Designing an antibody Fv against a copper-binding protein

The target is a copper-binding protein from Pseudomonadota: MNRWIAALTLATSAVLAAAPAQAQSTDAEVMKIDKPQQKITLKHGEIKNLDMPPMTMVFRVQDAGMLDAVKVGDKVKFDADKVGGQYTVTKLAPAR

The starting Fv, numbered sequentially along each chain: VH: EVTLKESGPALVKPTQTLTLTCTFSGFSLSTKNLGYGWIRQPPGKALEWLANIYSNDKIYYNPSLKNRLTISKDTSKNQVVLTMTNMDPVDTATYYCARIDMDASDVWGQGTMVTVSS VL: DIQMTQSPSSLSASVGDRVTITCLASEDISETLAWYQQKPGKAPKLLIYAAEFLQSGVPSRFSGSGSGTDYTLTISSLQPEDFATYYCQQSHSTPLTFGGGTKVEIK

Computed backbone of the complex, before any changes:
Amino acid sequence: MNRWIAALTLATSAVLAAAPAQAQSTDAEVMKIDKPQQKITLKHGEIKNLDMPPMTMVFRVQDAGMLDAVKVGDKVKFDADKVGGQYTVTKLAPAR
Amino acid sequence: EVTLKESGPALVKPTQTLTLTCTFSGFSLSTKNLGYGWIRQPPGKALEWLANIYSNDKIYYNPSLKNRLTISKDTSKNQVVLTMTNMDPVDTATYYCARIDMDASDVWGQGTMVTVSS
Amino acid sequence: DIQMTQSPSSLSASVGDRVTITCLASEDISETLAWYQQKPGKAPKLLIYAAEFLQSGVPSRFSGSGSGTDYTLTISSLQPEDFATYYCQQSHSTPLTFGGGTKVEIK
């Protein structure tokens, strides 16, 4: 079932179907990076799709290249989900 | 300086409802990304988590006590309130309120002892 | 529920000793682990958050380490004010759970 939140969704015919995206960009600060194990520790705000309050925790990263664009102390925006039973960053970008 | 203070009855009879109030000083309950929780400790025993409420009004309860607990927040009074129904002597404990900053309780009240007996 | 097994339940040590306390989680908690110190008649005090980060105002002789299910609190040189009970707590999933405590006593 596709869910669109955009105000103009009803103008499009029914042939447009997309899987719903449940991830939202969450603000965080990078606390630690472990490139060999492909892990990042984030001090993050609420993650709604995971019913997760603000906390500091370690995540796997979905793409090892994500860790090359950030450093400890950076403010970032990220998306996360459970991938293979593990909390995983699926998108990561600098916030400033 | 941030301080928290628990208030409520020291003695409760079995089956009665306990209401505890935590009054916060030195910051606003609407501060983003903070939570407020209640933890209890029976005499000589380990700590037990009861409930959290976050600045965005999201609430989490200990599932073993979910049907007995209500937590609420009154930003105008800078207070967080815990209600626990059907009290029993096994609920005798010191009750703490705490501020939660990013998953850890960084400031605690001094605690209030609640004795449940006939 | 995530069980937190703390060991030892008690220990005796002398001032100057290196003290190690362990906390074993029943499943991976993604380093969402806090350590608290509690003295008799007092509220707990936060020492370590997210397994390894020292809370502001806590002496550097306290350190935390670990990942996955295995976590450790270390006091590098025990001081007289460190005789207390220590608790770990996971915040990975509800219910939030504490270890049973480790009482550190003077030898």

All structures and binding effects here are computed predictions, not experimental measurements.

Problem: With the starting design as the reference, what does light-chain F53L in CDR-L2 do?

Solution: It is predicted to impair binding severely. F53 lies against target M31, whereas the leucine variant has no reliable pose, suggesting that this spot needs a broad aromatic face.

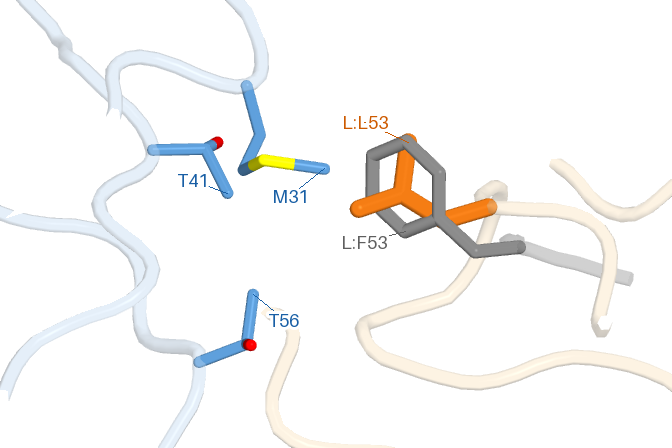
Light-chain F53L near target M31, T41 and T56, with the old side chain gray, the new one orange and target residues blue. Only one of the repeated predictions is pictured each time, with dashes for its possible hydrogen bonds; the discussion ignores those that don't recur across predictions.

Problem: What about light-chain F53Y together with A50L in the same loop?

Solution: The pair is predicted to impair binding greatly. A50 touches target T56 and F53 touches target M31, but the variant cannot be placed confidently, so contacts do not reveal the cause.

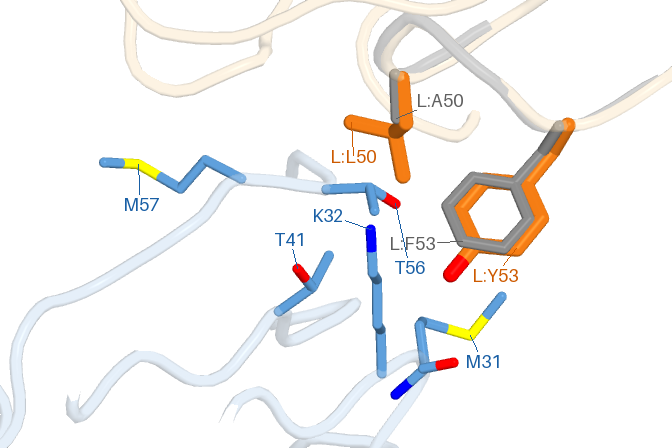
Light-chain A50L and F53Y, overlaid on the reference pose near target M31 and T56.

Problem: How does light-chain S30G in CDR-L1 fare?

Solution: This replacement is predicted to impair binding. S30 shares a backbone hydrogen bond with target V58, and with glycine the pose becomes uncertain. Added flexibility may loosen the loop.

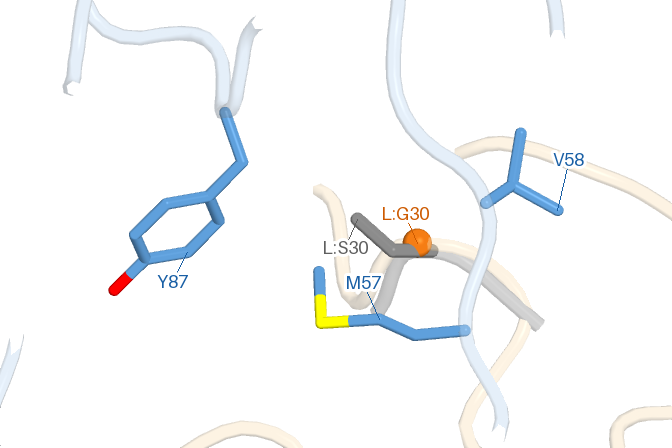
Light-chain S30G beside target M57, V58 and Y87.

Problem: What follows from heavy-chain M102F in CDR-H3?

Solution: It is predicted to improve binding greatly, and the variant becomes the reference. Both side chains meet target K43, H44, P54 and M55, so the rigid ring probably fills the same site more fully.

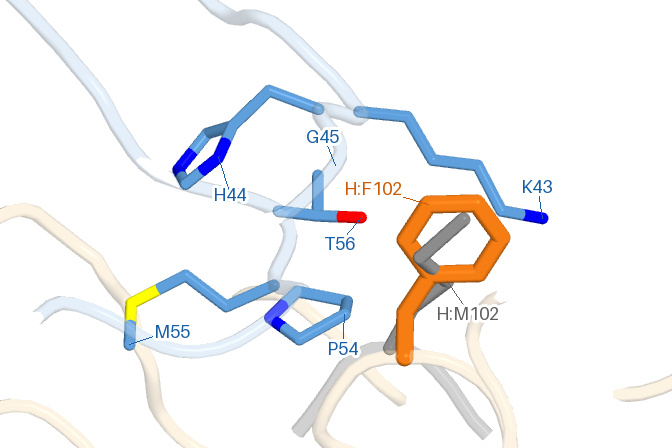
Heavy-chain M102F among target K43, H44, P54 and M55.

Problem: Does heavy-chain Y60V in CDR-H2 change anything?

Solution: Predicted binding is about the same, and the reference stays. Valine gives up tyrosine's packing on target P53, and heavy-chain Y54 loses target P54, so these contacts appear dispensable here.

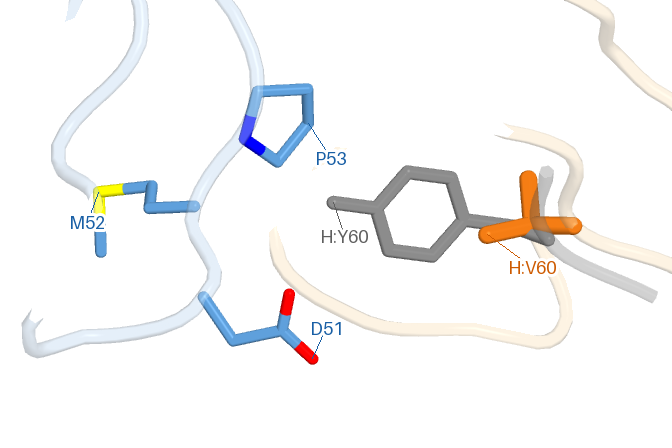
Heavy-chain Y60V near target D51, M52 and P53.

Problem: What if heavy-chain Y60K and F102L come together?

Solution: This step is predicted to impair binding sharply. K60 only grazes target P53, and L102 keeps target K43 and M55 but loses H44 and P54. The pose shifts, adding some packing elsewhere but breaking the salt bridge from heavy-chain K32 to target D27 and the hydrogen bond from heavy-chain D103 to target T56. Losing the ring at 102 is a plausible cause, though the lysine may contribute.

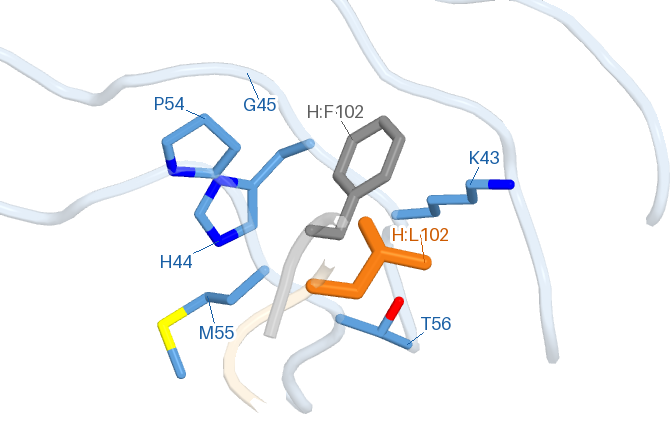
Heavy-chain F102L among target K43, H44, P54 and M55.

Problem: How do heavy-chain Y54N in CDR-H2 and light-chain S91E in CDR-L3 combine?

Solution: They are predicted to impair binding severely. Y54 rests on target P53 and P54, and S91 brushes target M55, while the variant has no dependable pose. Lost proline packing or a charge beside methionine could be responsible.

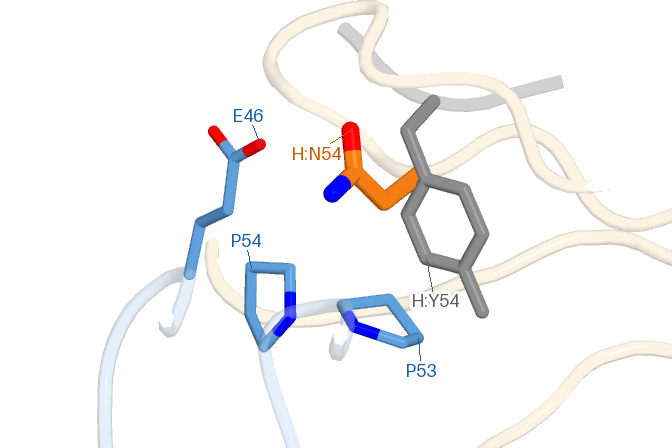
Heavy-chain Y54N near target E46, P53 and P54.

Problem: What happens with light-chain S30N in CDR-L1 and H92F in CDR-L3?

Solution: The pair is predicted to improve binding and joins the reference. N30 keeps serine's contacts and adds a hydrogen bond to the backbone of target V58. Where histidine only skimmed target Y87, F92 packs against both that ring and target M57. Either gain could matter.

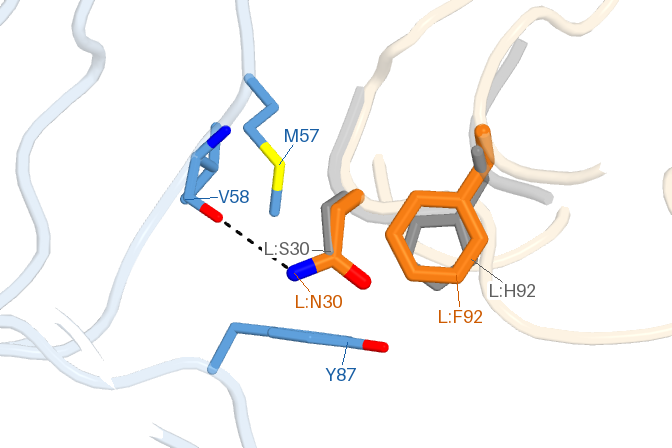
Light-chain S30N and H92F beside target M57, V58 and Y87.

Problem: What comes of heavy-chain D103F in CDR-H3 with light-chain S91F?

Solution: Together they are predicted to impair binding greatly. D103 packs on target M55 and hydrogen-bonds to the backbone of T56, whereas F103 hardly reaches the target. F91, like serine, only brushes target M55. Heavy-chain F102 gains a backbone bond to target T56 but loses M55, so the added rings may crowd this region.

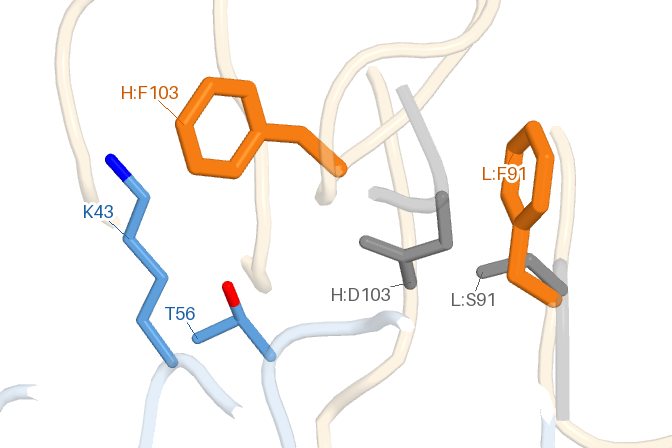
Heavy-chain D103F and light-chain S91F near target K43 and T56, with the old binder overlaid on the new pose.

Problem: And heavy-chain D103G with light-chain T32V in CDR-L1?

Solution: This step is predicted to improve binding, and both replacements enter the reference. G103 trades aspartate's contacts for a backbone hydrogen bond with target P54, while neighbouring F102 gains one with target T56. V32 keeps target M57 and adds M55. Heavy-chain Y60 bonds to target D51 and light-chain F92 reaches target M52, though light-chain N30 loses its extra bond. Glycine may let the backbones approach, and nonpolar valine may suit the methionines, but their shares are unresolved.

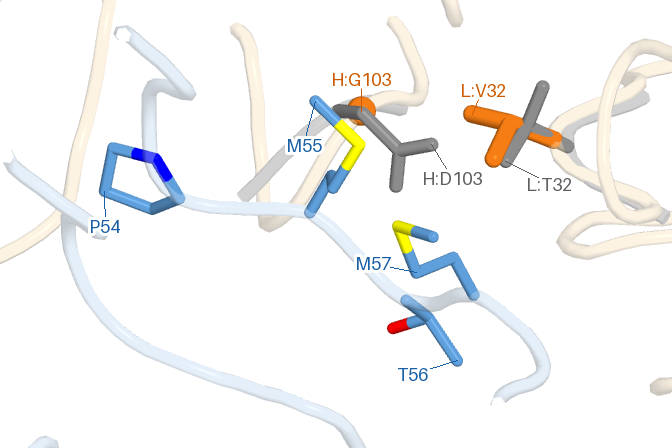
Heavy-chain G103 and light-chain V32, replacing D103 and T32, along target P54 to M57.

Problem: What do heavy-chain Y54R and F102V do?

Solution: They are predicted to impair binding. R54 still meets target P53 and P54, but V102 loses target H44. Heavy-chain Y60 and G103 lose their contacts too. Valine may be too small for the site, although arginine could share the blame.

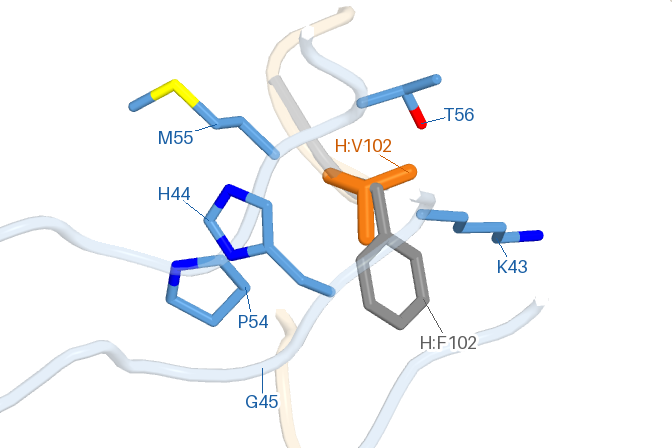
Heavy-chain F102V among target K43, H44, P54 and M55.

Problem: How does heavy-chain Y54I fare alongside light-chain N30F?

Solution: Little change in binding is predicted, so neither is kept. I54 holds target P53 but loses P54, and heavy-chain Y60 loses its bond to target D51. F30 retains asparagine's contacts and adds target Y87. These changes may cancel, or each may be minor.

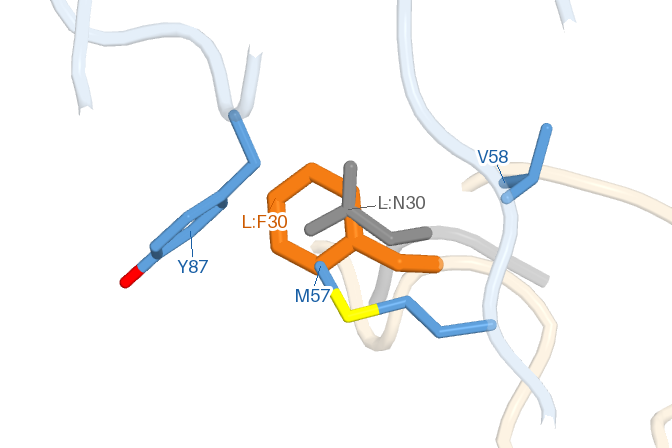
Light-chain N30F beside target M57, V58 and Y87.

Problem: What does heavy-chain G103A do?

Solution: Predicted binding holds level, and glycine stays. Alanine preserves the backbone bond with target P54 and adds packing on M55, so there seems to be room for a methyl group.

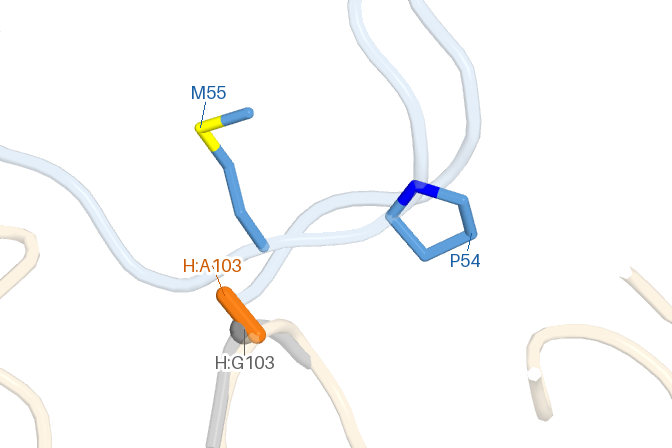
Heavy-chain G103A beside target P54 and M55.

Problem: What is the effect of light-chain A50H?

Solution: The replacement is predicted to impair binding. Alanine touches only target T56, while histidine also reaches T41 and M57 and bonds to the T56 backbone. However, heavy-chain G103 loses its bond with target P54. Bulk here may gain local contacts at the expense of the overall fit.

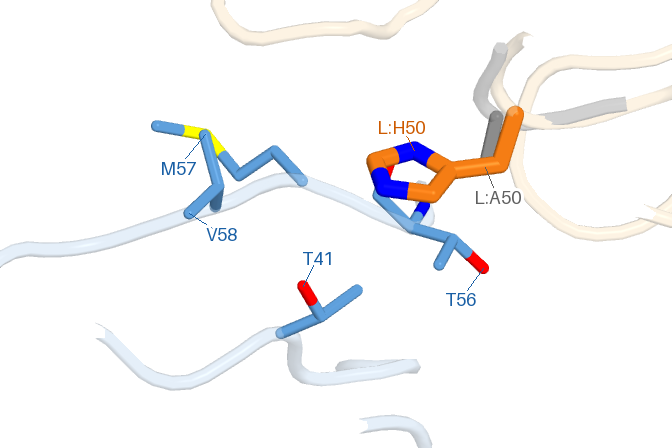
Light-chain A50H near target T41, T56 and M57.

Problem: What if heavy-chain N56A in CDR-H2 accompanies light-chain F53Y?

Solution: Binding is predicted to stay much the same, leaving the reference in place. A56 forfeits the hydrogen bond to target E46. Y53 loses target T41 but still lies on M31 and bonds to its backbone. Since tyrosine is tolerated here, light-chain A50L is the likelier cause of the earlier paired loss.

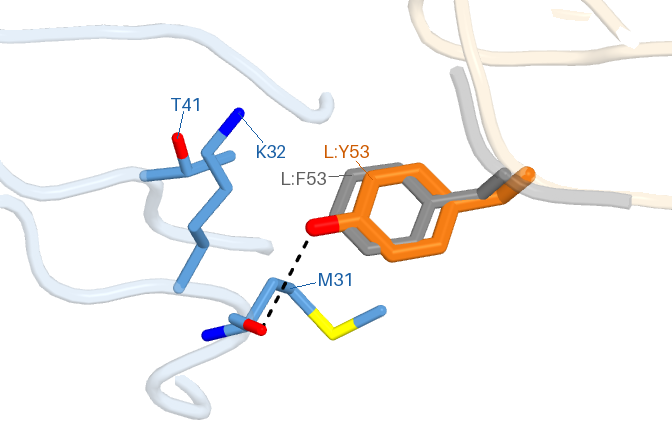
Light-chain F53Y near target M31, K32 and T41.

Problem: Does heavy-chain Y54F make a difference?

Solution: Hardly any change in binding is predicted, and tyrosine remains. Either ring covers target P53 and P54, so the hydroxyl seems unnecessary. Heavy-chain Y60 loses its bond to target D51 without evident cost.

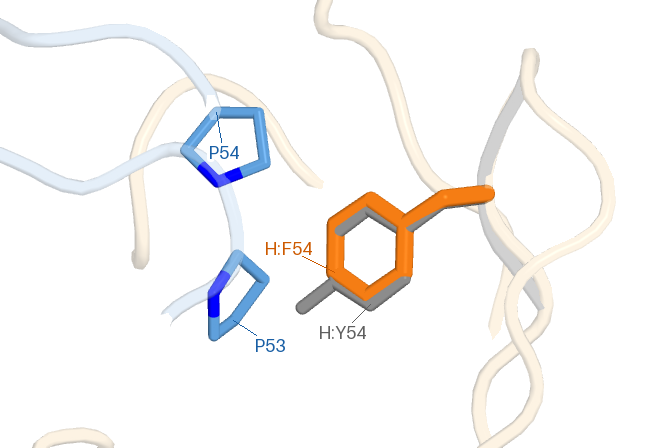
Heavy-chain Y54F beside target P53 and P54.

Problem: What happens when light-chain N30S restores the starting residue?

Solution: Predicted binding is essentially unchanged, and the reference keeps asparagine. Serine makes the same contact with target M57 and the same backbone bond with V58. This hints that light-chain H92F drove the earlier paired gain, although the surrounding design has since changed.

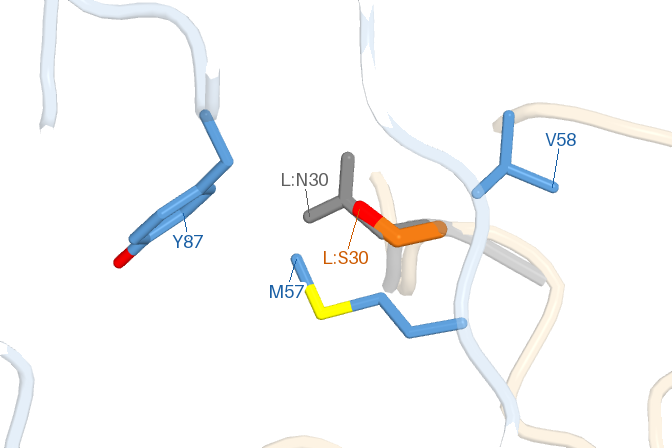
Light-chain N30S beside target M57, V58 and Y87.

Problem: How does heavy-chain K58R in CDR-H2 compare?

Solution: It is predicted to leave binding about the same and is not adopted. Either positive side chain forms the salt bridge with target D51.

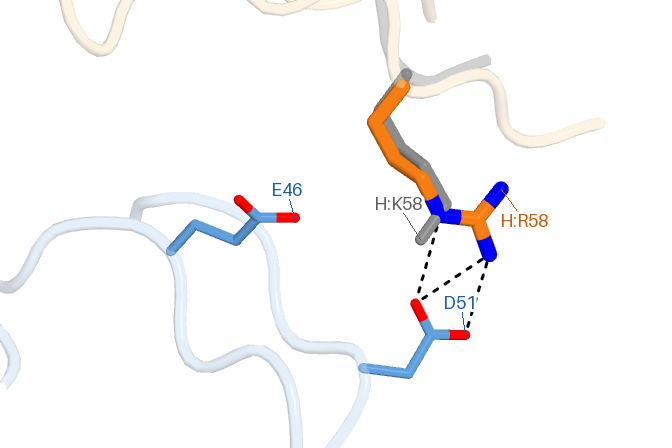
Heavy-chain K58R near target E46 and D51.

The best design overall carries heavy-chain M102F and D103G with light-chain S30N, T32V and H92F. Together these are predicted to improve binding greatly over the start, with a confidently modelled interface.

Its sequence is: VH: EVTLKESGPALVKPTQTLTLTCTFSGFSLSTKNLGYGWIRQPPGKALEWLANIYSNDKIYYNPSLKNRLTISKDTSKNQVVLTMTNMDPVDTATYYCARIDFGASDVWGQGTMVTVSS VL: DIQMTQSPSSLSASVGDRVTITCLASEDINEVLAWYQQKPGKAPKLLIYAAEFLQSGVPSRFSGSGSGTDYTLTISSLQPEDFATYYCQQSFSTPLTFGGGTKVEIK

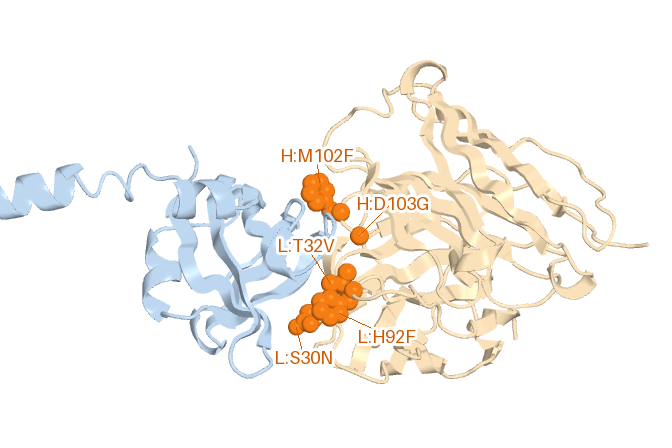
The final complex, with the target pale blue, the binder pale orange and side chains that differ from the start as orange spheres.

The predictions favor a binder that covers target M52 to V58 with nonpolar side chains while hydrogen-bonding to its backbone. The clearest preference is phenylalanine at heavy-chain 102, against target K43, H44, P54 and M55, with glycine or alanine next to it at 103. On the light chain, they favor a small residue at 50 and an aromatic ring at 53 over target M31. Light-chain V32 and F92 appear to suit the target's methionines, though each arrived in a pair.

There is more freedom at heavy-chain 56 and 60, and heavy-chain 58 accepts lysine or arginine. Heavy-chain 54 tolerates aromatic or nonpolar packing on the target's prolines, and light-chain 30 accepts several residues that keep its backbone bond. The predictions disfavor light-chain glycine at 30, leucine at 53 and bulk at 50. On the evidence of paired replacements only, they also disfavor smaller aliphatic residues at heavy-chain 102, a ring at heavy-chain 103, asparagine at heavy-chain 54, and glutamate or phenylalanine at light-chain 91.